Designing an antibody against a Caulobacter DUF2188 protein

The surface covered by this antibody Fv was an acidic loop, with the neighbouring strands and one side of a helix, on a DUF2188 domain-containing protein from Caulobacter. All structures here were computed, and effects on binding were inferred from those models rather than measured.

Target sequence: MPCFVFVAPSGDGWIVRGDFDDGPLEFATGVRAEQAARDLCHRLSDAGEPVVLEIRLRNGERAGRFLFPAYLAEPTMPVALRA

Starting antibody: VH: EVQLVESGGGLIQPGGSLRLSCVVSGFAVDLRGISWIRQAPGKGLEWVSVIRVNGDTLYADSVKGRFTISRDSSQNTLYLQMNSLRAEDTAVYYCARLHPKGAAWGQGTLVTVSS VL: DIQMTQSPSPLSASVGDRVTITCQASQDISDDLNWYQQKPGKAPKLLIHDASTLQAGVPSRFSGSGSGTDFTFTISSLQPEDIATYYCQQSYSRTYTFGGGTKVEIK

The predicted pose of the binder on its target:
Amino acid sequence: MPCFVFVAPSGDGWIVRGDFDDGPLEFATGVRAEQAARDLCHRLSDAGEPVVLEIRLRNGERAGRFLFPAYLAEPTMPVALRA
Amino acid sequence: EVQLVESGGGLIQPGGSLRLSCVVSGFAVDLRGISWIRQAPGKGLEWVSVIRVNGDTLYADSVKGRFTISRDSSQNTLYLQMNSLRAEDTAVYYCARLHPKGAAWGQGTLVTVSS
Amino acid sequence: DIQMTQSPSPLSASVGDRVTITCQASQDISDDLNWYQQKPGKAPKLLIHDASTLQAGVPSRFSGSGSGTDFTFTISSLQPEDIATYYCQQSYSRTYTFGGGTKVEIK
């Protein structure tokens, strides 16, 4: 199952929440929230975790949904072939 | 597979210091919120501390000012520095991911604070 | 600080009995309530999150209900392997708290 990450308005500011943490990360602006969320999604993807990022507009409607595939950092080889 | 393995527990005198380690595999230590939870012998569970993905730390009132949670992403390890230890800190200490999607606990390490 | 009060503690029941454990929060916590099972010498295991949602692989005889301040955990037909201590835990506040636990024993 992919890791879900959400960017949404919250009060006067913005949050990033999802499966990575027990509570939201808070930001003053949507631009900073989105930048942090995308950075987190890239780091998760590079660490081998597939990610779905959902971004909400100020009015609560979905602005977009983005997929970050899992990357394998190293080639896989049978142990016998490495020896 | 996700694993968390605690170590560093032992017997220490009141007022002493001890550092616990939690070696994590199957995920990156700085890409998840990870907590310490403790359980005194024969007693219930007590949440102790969390380090969040953004690096923010939170502590239970009973340990504020004495305990420090930290992590080292190069070693994929979570730490709990425990200073000014008291008898009431005697417990099994667990590290855990508490979020329901991917909840995982270590086996625990025993800390005994006794003269 | 959100206080969690569990009852009964302890609880004795026979195999096949319906077992009910209640948990009361000191304030409204919506449905941000988890249930854990802990067997002797083992780490706790999350069974139910958000008051009523079963974790994958958890037998259907386990269930949870409630919202606000009053929550119920039920084992519909107690099995020998269900002997454990059960904890509620609020996740409403960032400073989590657990109930005192309910040890379930065979009569």
């Amino acid at each position: 199952m992919p890791c879900f990450v959400f960017v949404a308005p919250s009060g006067d500011g913005w949050i990033v929440r999802g499966d990575f943490d027990d509570g939201p990360l808070e930001f003053a602006t949507g631009v900073r929230a989105e930048q942090a969320a995308r950075d987190l999604c890239h780091r998760l993807s590079d660490a081998g975790e597939p990610v779905v990022l959902e971004i909400r507009l100020r009015n609560g409607e979905r602005a977009g949904r983005f997929l970050f595939p899992a990357y394998l950092a190293e080639p896989t080889m049978p142990v016998a072939l490495r020896a | 597979e996700v694993q968390l393995v605690e170590s560093g527990g032992g017997l220490i005198q009141p007022g002493g210091s001890l550092r616990l380690s939690c070696v994590v595999s199957g995920f990156a230590v700085d890409l998840r919120g990870i907590s310490w939870i403790r359980q005194a012998p024969g007693k219930g569970l007590e949440w102790v501390s969390v380090i969040r993905v953004n690096g923010d730390t939170l502590y239970a009132d009973s340990v504020k000012g004495r305990f420090t949670i930290s992590r080292d992403s190069s070693q994929n390890t979570l730490y709990l520095q425990m200073n000014s230890l008291r008898a009431e800190d005697t417990a099994v200490y667990y590290c855990a991911r508490l979020h329901p999607k991917g909840a995982a606990w270590g086996q625990g390490t025993l800390v005994t604070v006794s003269s | 600080d959100i206080q969690m009060t569990q009852s009964p503690s302890p609880l004795s029941a026979s195999v096949g009995d319906r077992v009910t454990i209640t948990c009361q929060a000191s304030q409204d916590i919506s449905d941000d309530l988890n249930w854990y099972q802990q067997k002797p010498g083992k780490a706790p295991k999350l069974l139910i999150h958000d008051a009523s949602t079963l974790q994958a692989g958890v037998p259907s005889r386990f269930s949870g209900s409630g919202s606000g301040t009053d929550f119920t955990f039920t084992i519909s037909s107690l099995q020998p392997e269900d002997i454990a201590t059960y904890y509620c835990q609020q996740s409403y506040s960032r400073t989590y708290t657990f109930g005192g636990g309910t040890k379930v024993e065979i009569k």

Antibody residues are marked HC (heavy chain) or LC (light chain) and numbered sequentially along each chain, while unmarked residues belong to the target. Each design was built on, and compared with, the best one so far, called the working design.

The first design combined HC V53W and HC H99R. HC V53, in CDR-H2, had rested against F20 and D21, with a backbone hydrogen bond to D21. HC H99, in CDR-H3, had touched D19 and bonded to D22 through its backbone. When both mutations went in, predicted affinity fell steeply. No reliable binding geometry emerged, so crowding by the larger side chains was only a guess.

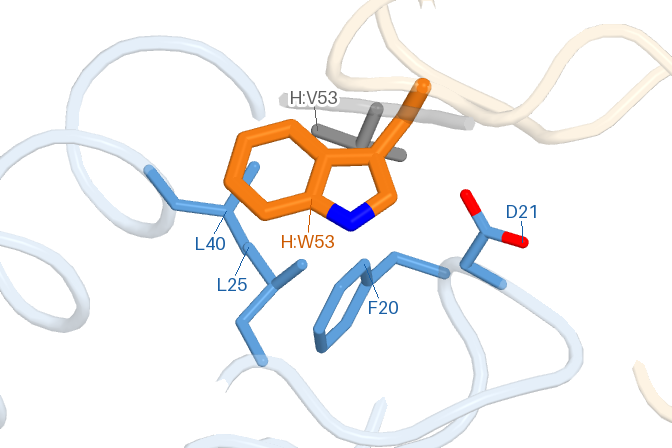
HC V53W near F20, D21, L25 and L40, with the old side chain gray, the new one orange and target residues blue. In every panel, a dashed line is a polar contact in that particular model; some don't hold up in repeat predictions, and the text doesn't count them.

Next, HC V53W was paired with HC N54M, replacing an asparagine that lay against L25. Carrying these, the antibody formed a much weaker predicted interaction, again without a trustworthy placement. Tryptophan was common to both designs, which made it a suspect, though it was never tested alone.

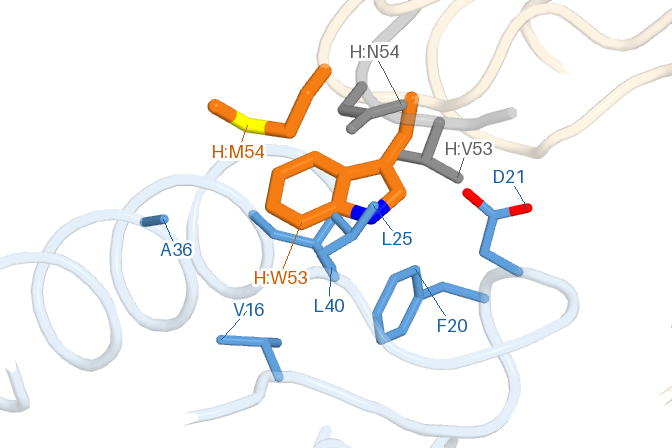
HC V53W and HC N54M near F20, D21, L25 and L40.

HC H99N changed only the histidine beside D19 and D22. This variant was predicted to enhance affinity and became the working design. The asparagine kept those contacts and added hydrogen bonds to the backbone of G18 and D21, while LC Y96 gained one to the backbone of D22. A compact amide, able to donate and accept hydrogen bonds, seemed to suit the loop's exposed backbone.

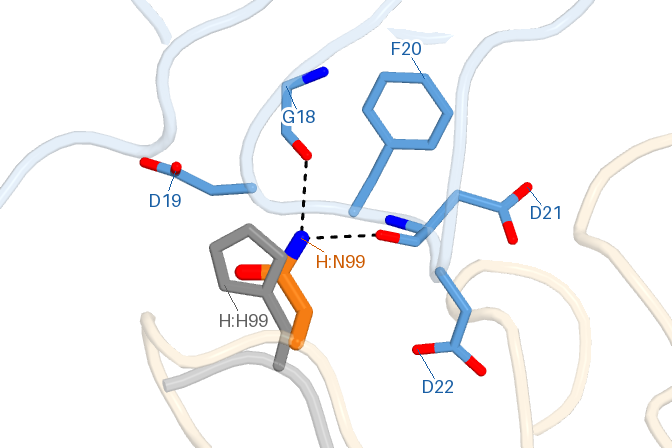
HC H99N beside target residues G18 to D22.

HC R52H and HC P100R followed. HC R52 had formed a salt bridge with D21 and hydrogen bonds to the backbone of G23 and P24, whereas HC P100 had no consistent contact. With the pair, the antibody was expected to bind less tightly. The histidine bonded to D21 and touched L25, but lacked the arginine's salt bridge and backbone contacts. HC R100 sat near the like-charged R17. Either change could have been costly, despite a new salt bridge from LC D32 to R17.

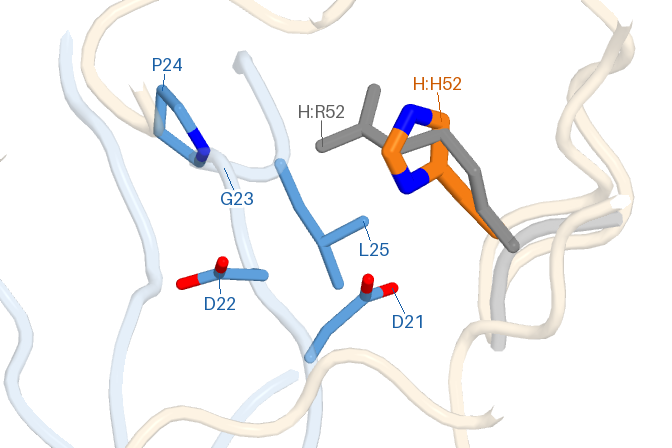
HC R52H near D21, G23, P24 and L25.

HC R52H was then tried alone, removing the same links to D21, G23 and P24. The predicted outcome was a less stable complex. Histidine contacted only D21, suggesting that this shorter, mostly neutral side chain could not replace the arginine's charge and reach.

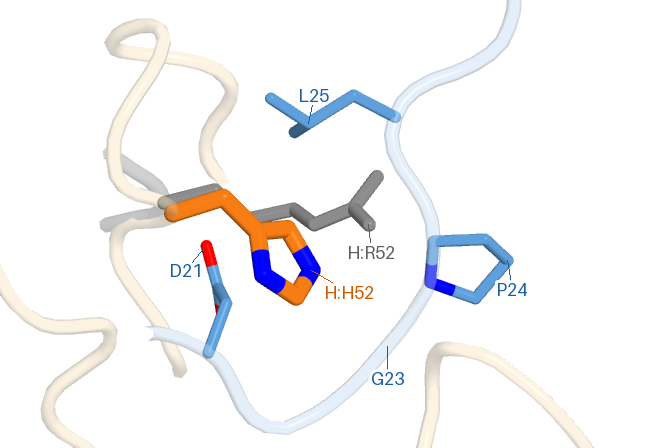
HC R52H with D21, G23, P24 and L25.

Another design joined HC D30I, at a CDR-H1 aspartate that paired with R43 on the helix, to HC V53T, at the valine against F20 and D21. In the model, this mutant looked like a big step backward. The isoleucine found no lasting partner, while the threonine kept the valine's contacts and added a hydrogen bond to D21. The lost salt bridge or the added polarity beside F20 might have been responsible.

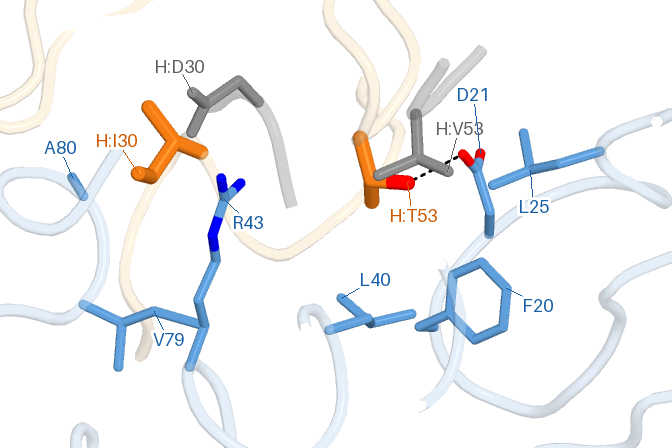
HC D30I and HC V53T near F20, D21, L40 and R43.

HC R52H returned, again replacing the arginine paired with D21, now with LC D32Y at a CDR-L1 position that had no regular contact. Predicted affinity rose, and both mutations entered the working design. The tyrosine lay against R17, HC V53 reached L40, and HC L98 touched D22. Since HC R52H alone had been unfavorable, the gain pointed to the tyrosine, whose ring offered a broad surface for the arginine side chain.

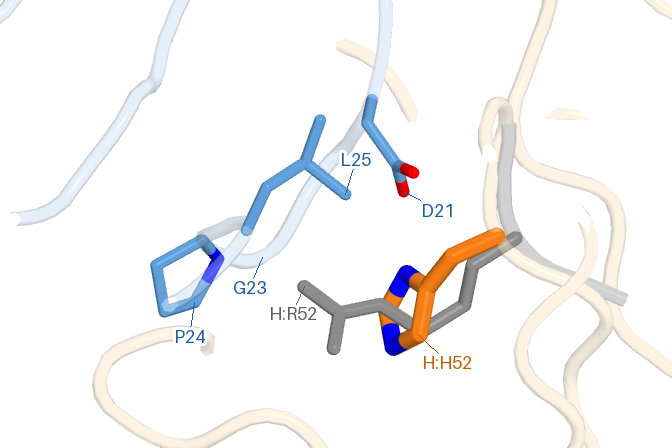
HC R52H beside D21, G23, P24 and L25.

LC S91D altered a CDR-L3 serine that touched D22 and bonded to R17 through its backbone. Carrying it, the antibody made a far weaker modelled interaction than the working design. The aspartate kept the backbone bond and even formed a salt bridge with R17, so the contacts did not explain the drop. Placing an acid near D22 may have carried a cost in this setting.

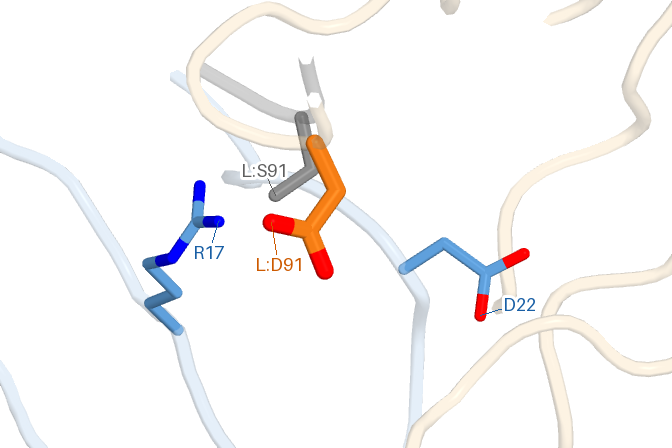
LC S91D with R17 and D22.

LC Y32S replaced the ring lying against R17 with a small polar group. The variant was predicted to lower affinity sharply. Serine made no persistent contact, and heavy-chain contacts with R43, L25 and M1 also disappeared. This supported the idea that the tyrosine helped seat the whole antibody.

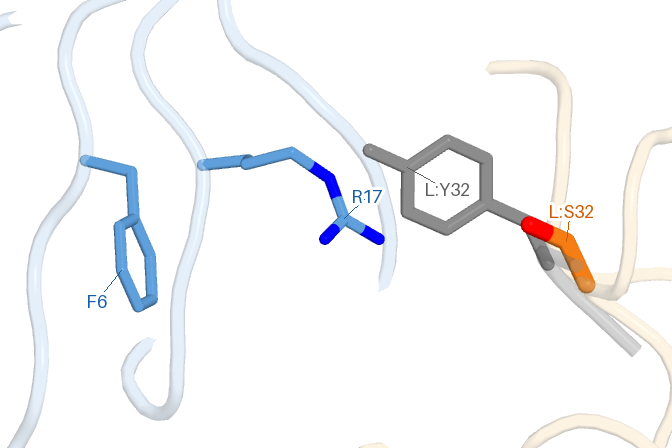
LC Y32S near F6 and R17.

HC P100R was next combined with LC Q89Y. The proline had only grazed G18, D21 and D22, and the glutamine had hydrogen-bonded to D22. With these mutations, the antibody was expected to bind more tightly, and it became the working design. HC R100 reached F4, LC Y89 only brushed D22, and HC S35 gained a hydrogen bond to D22, although HC D30 lost its salt bridge with R43. The arginine's added reach or the rearrangement around D22 may have helped, but neither mutation was isolated.

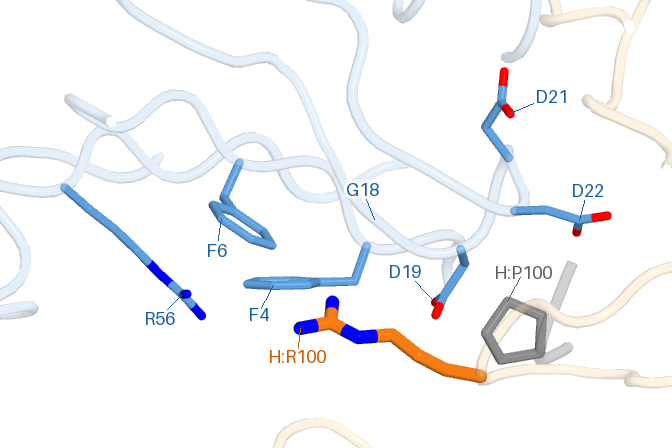
HC P100R near F4, G18, D19, D21 and D22.

HC R32K changed a residue that lay on F20 and paired with E49, and LC Y96S changed a ring covering G23 and P24. Together they left the predicted stability of the complex about the same, so the working design stayed. Lysine preserved both of the arginine's roles, while the serine hardly reached the target. The antibody shifted, gaining salt bridges to R43 and D19 but losing bonds to D22, changes that may have cancelled out.

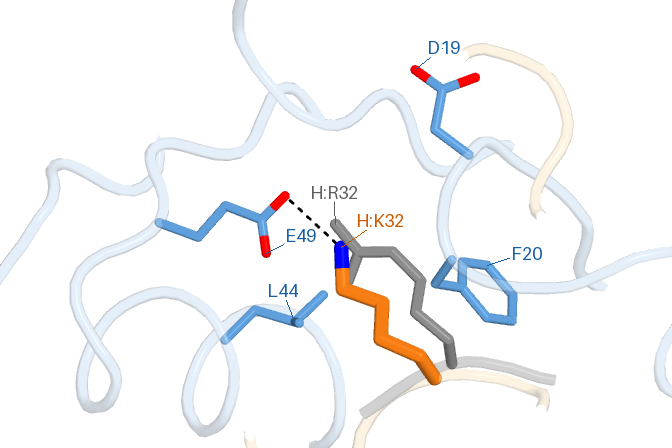
HC R32K near D19, F20, L44 and E49.

HC G33R came with HC N99I. The glycine had made a backbone-to-backbone hydrogen bond with F20, and the asparagine had bonded to the backbone of D19 and, through its own backbone, to D22. This mutant looked much poorer in the prediction. The arginine formed salt bridges with D21 and D22, but the isoleucine only skimmed the loop, and the antibody moved, breaking the bonds from HC S35 and HC L98 to D22. The new charge pairs apparently could not make up for the disturbed fit.

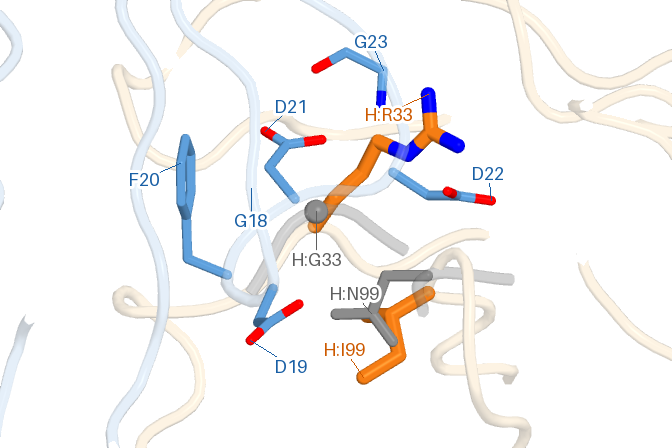
HC G33R and HC N99I along target residues G18 to G23.

HC G33F changed the same glycine beside F20, while LC Y32T replaced the tyrosine now covering I15 and R17. When these went in, predicted affinity dropped heavily. The phenylalanine spread over F20, D21, G23 and L25, but HC H52 lost D21 and the threonine scarcely met R17. Given the LC Y32S result, losing the tyrosine could have sufficed, though the new ring may also have crowded the loop.

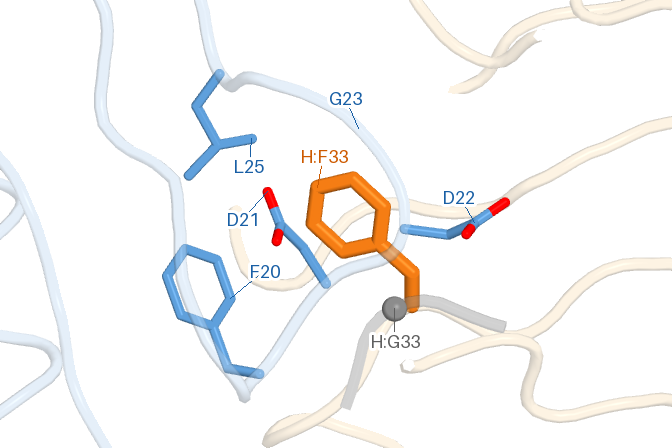
HC G33F near F20, D21, D22, G23 and L25.

HC V53L lengthened the valine resting on F20 and L40, and LC Y89Q restored glutamine where tyrosine had brushed D22. Carrying both, the antibody had a much weaker computed interaction. It sat differently, with the backbone bond from HC L53 going to D22 instead of D21, the HC G33 bond to F20 gone, and the glutamine finding no stable partner. Leucine may have pushed the loop out of register, although the reversion could also have contributed.

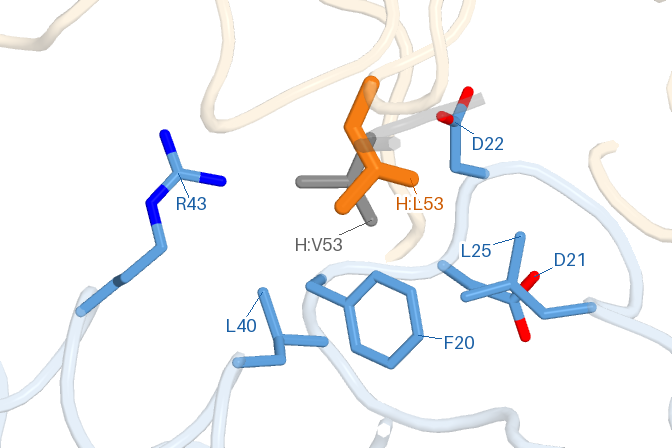
HC V53L near F20, D21, D22, L25 and L40.

HC H52Y and HC A96R came next. The histidine had bonded to D21 and touched G23 and L25, and the alanine had only just reached D22. The variant was predicted to be strongly affinity-lowering. The arginine paired with D22, but the tyrosine made no hydrogen bond to D21, and the backbone bonds from HC V53 to D21 and HC L98 to D22 vanished. Extra bulk around the loop probably cost more than the salt bridge supplied.

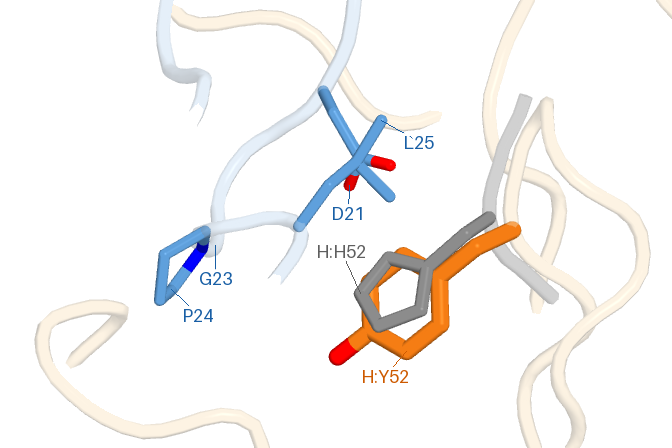
HC H52Y near D21, G23, P24 and L25.

HC L98T was combined with LC S91D. The leucine had lain against D22 and bonded to it through its backbone, and the serine now held R17 through both backbone and side chain. With this pair, the antibody was expected to bind more tightly, and both mutations were kept. The threonine added a side-chain hydrogen bond to D22, the aspartate paired with R17, and HC K101 gained a salt bridge to D19. LC S91D had been strongly unfavorable alone, so its effect seemed to depend on its surroundings, either the threonine or the mutations adopted in between.

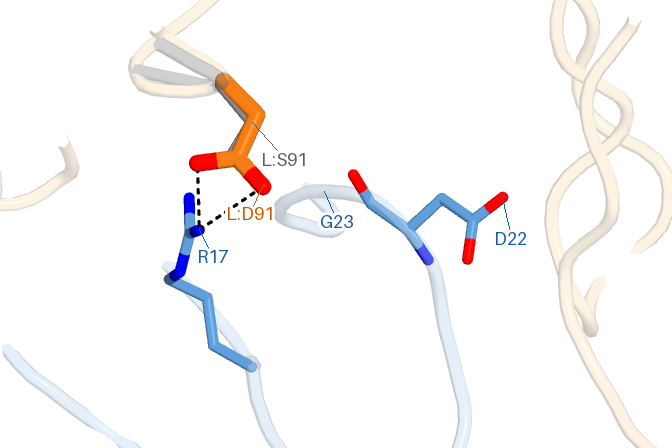
LC S91D with R17, D22 and G23.

That design was the best overall, with a confidently modelled interface and predicted binding far better than at the start. It carried HC R52H, HC L98T, HC H99N, HC P100R, LC D32Y, LC Q89Y and LC S91D.

Final antibody: VH: EVQLVESGGGLIQPGGSLRLSCVVSGFAVDLRGISWIRQAPGKGLEWVSVIHVNGDTLYADSVKGRFTISRDSSQNTLYLQMNSLRAEDTAVYYCARTNRKGAAWGQGTLVTVSS VL: DIQMTQSPSPLSASVGDRVTITCQASQDISDYLNWYQQKPGKAPKLLIHDASTLQAGVPSRFSGSGSGTDFTFTISSLQPEDIATYYCYQDYSRTYTFGGGTKVEIK

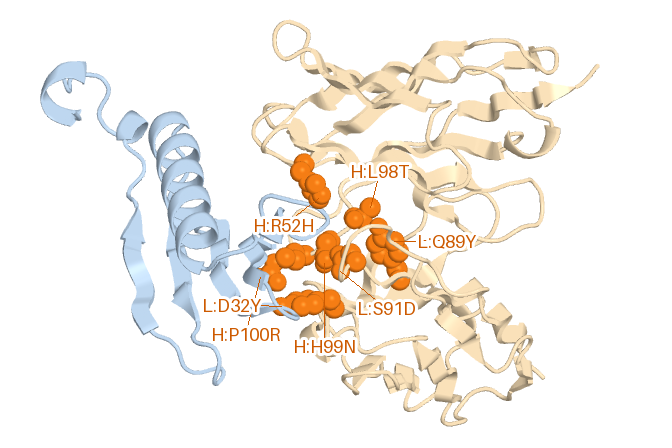
The whole final complex, with the target pale blue, the antibody pale orange and the changed side chains as orange spheres.

The predictions favored a close, polar fit around the loop from D19 to P24. In the best design, D22 took hydrogen bonds from the small hydroxyl residues HC S35 and HC T98, and D21 from HC H52 and the backbone of HC V53. Asparagine had improved on histidine at HC position 99, though it ended without a steady contact. F20 was met by HC G33 and the compact, hydrophobic HC V53. Positive charges sat at the edges, with HC R100 and HC K101 pairing with D19 and a basic residue at HC position 32 pairing with E49. On the adjoining strand, the models favored an aromatic ring, LC Y32, over I15 and R17, and accepted an acid at LC position 91 only in the later setting.

The predictions argued against shrinking LC Y32 and, less certainly because those mutations came in pairs, against adding bulk at HC positions 33, 52, 53 and 96 or replacing HC V53 at all. Extra salt bridges to the acidic loop did not rescue designs that lost its hydrogen bonds to the antibody backbone.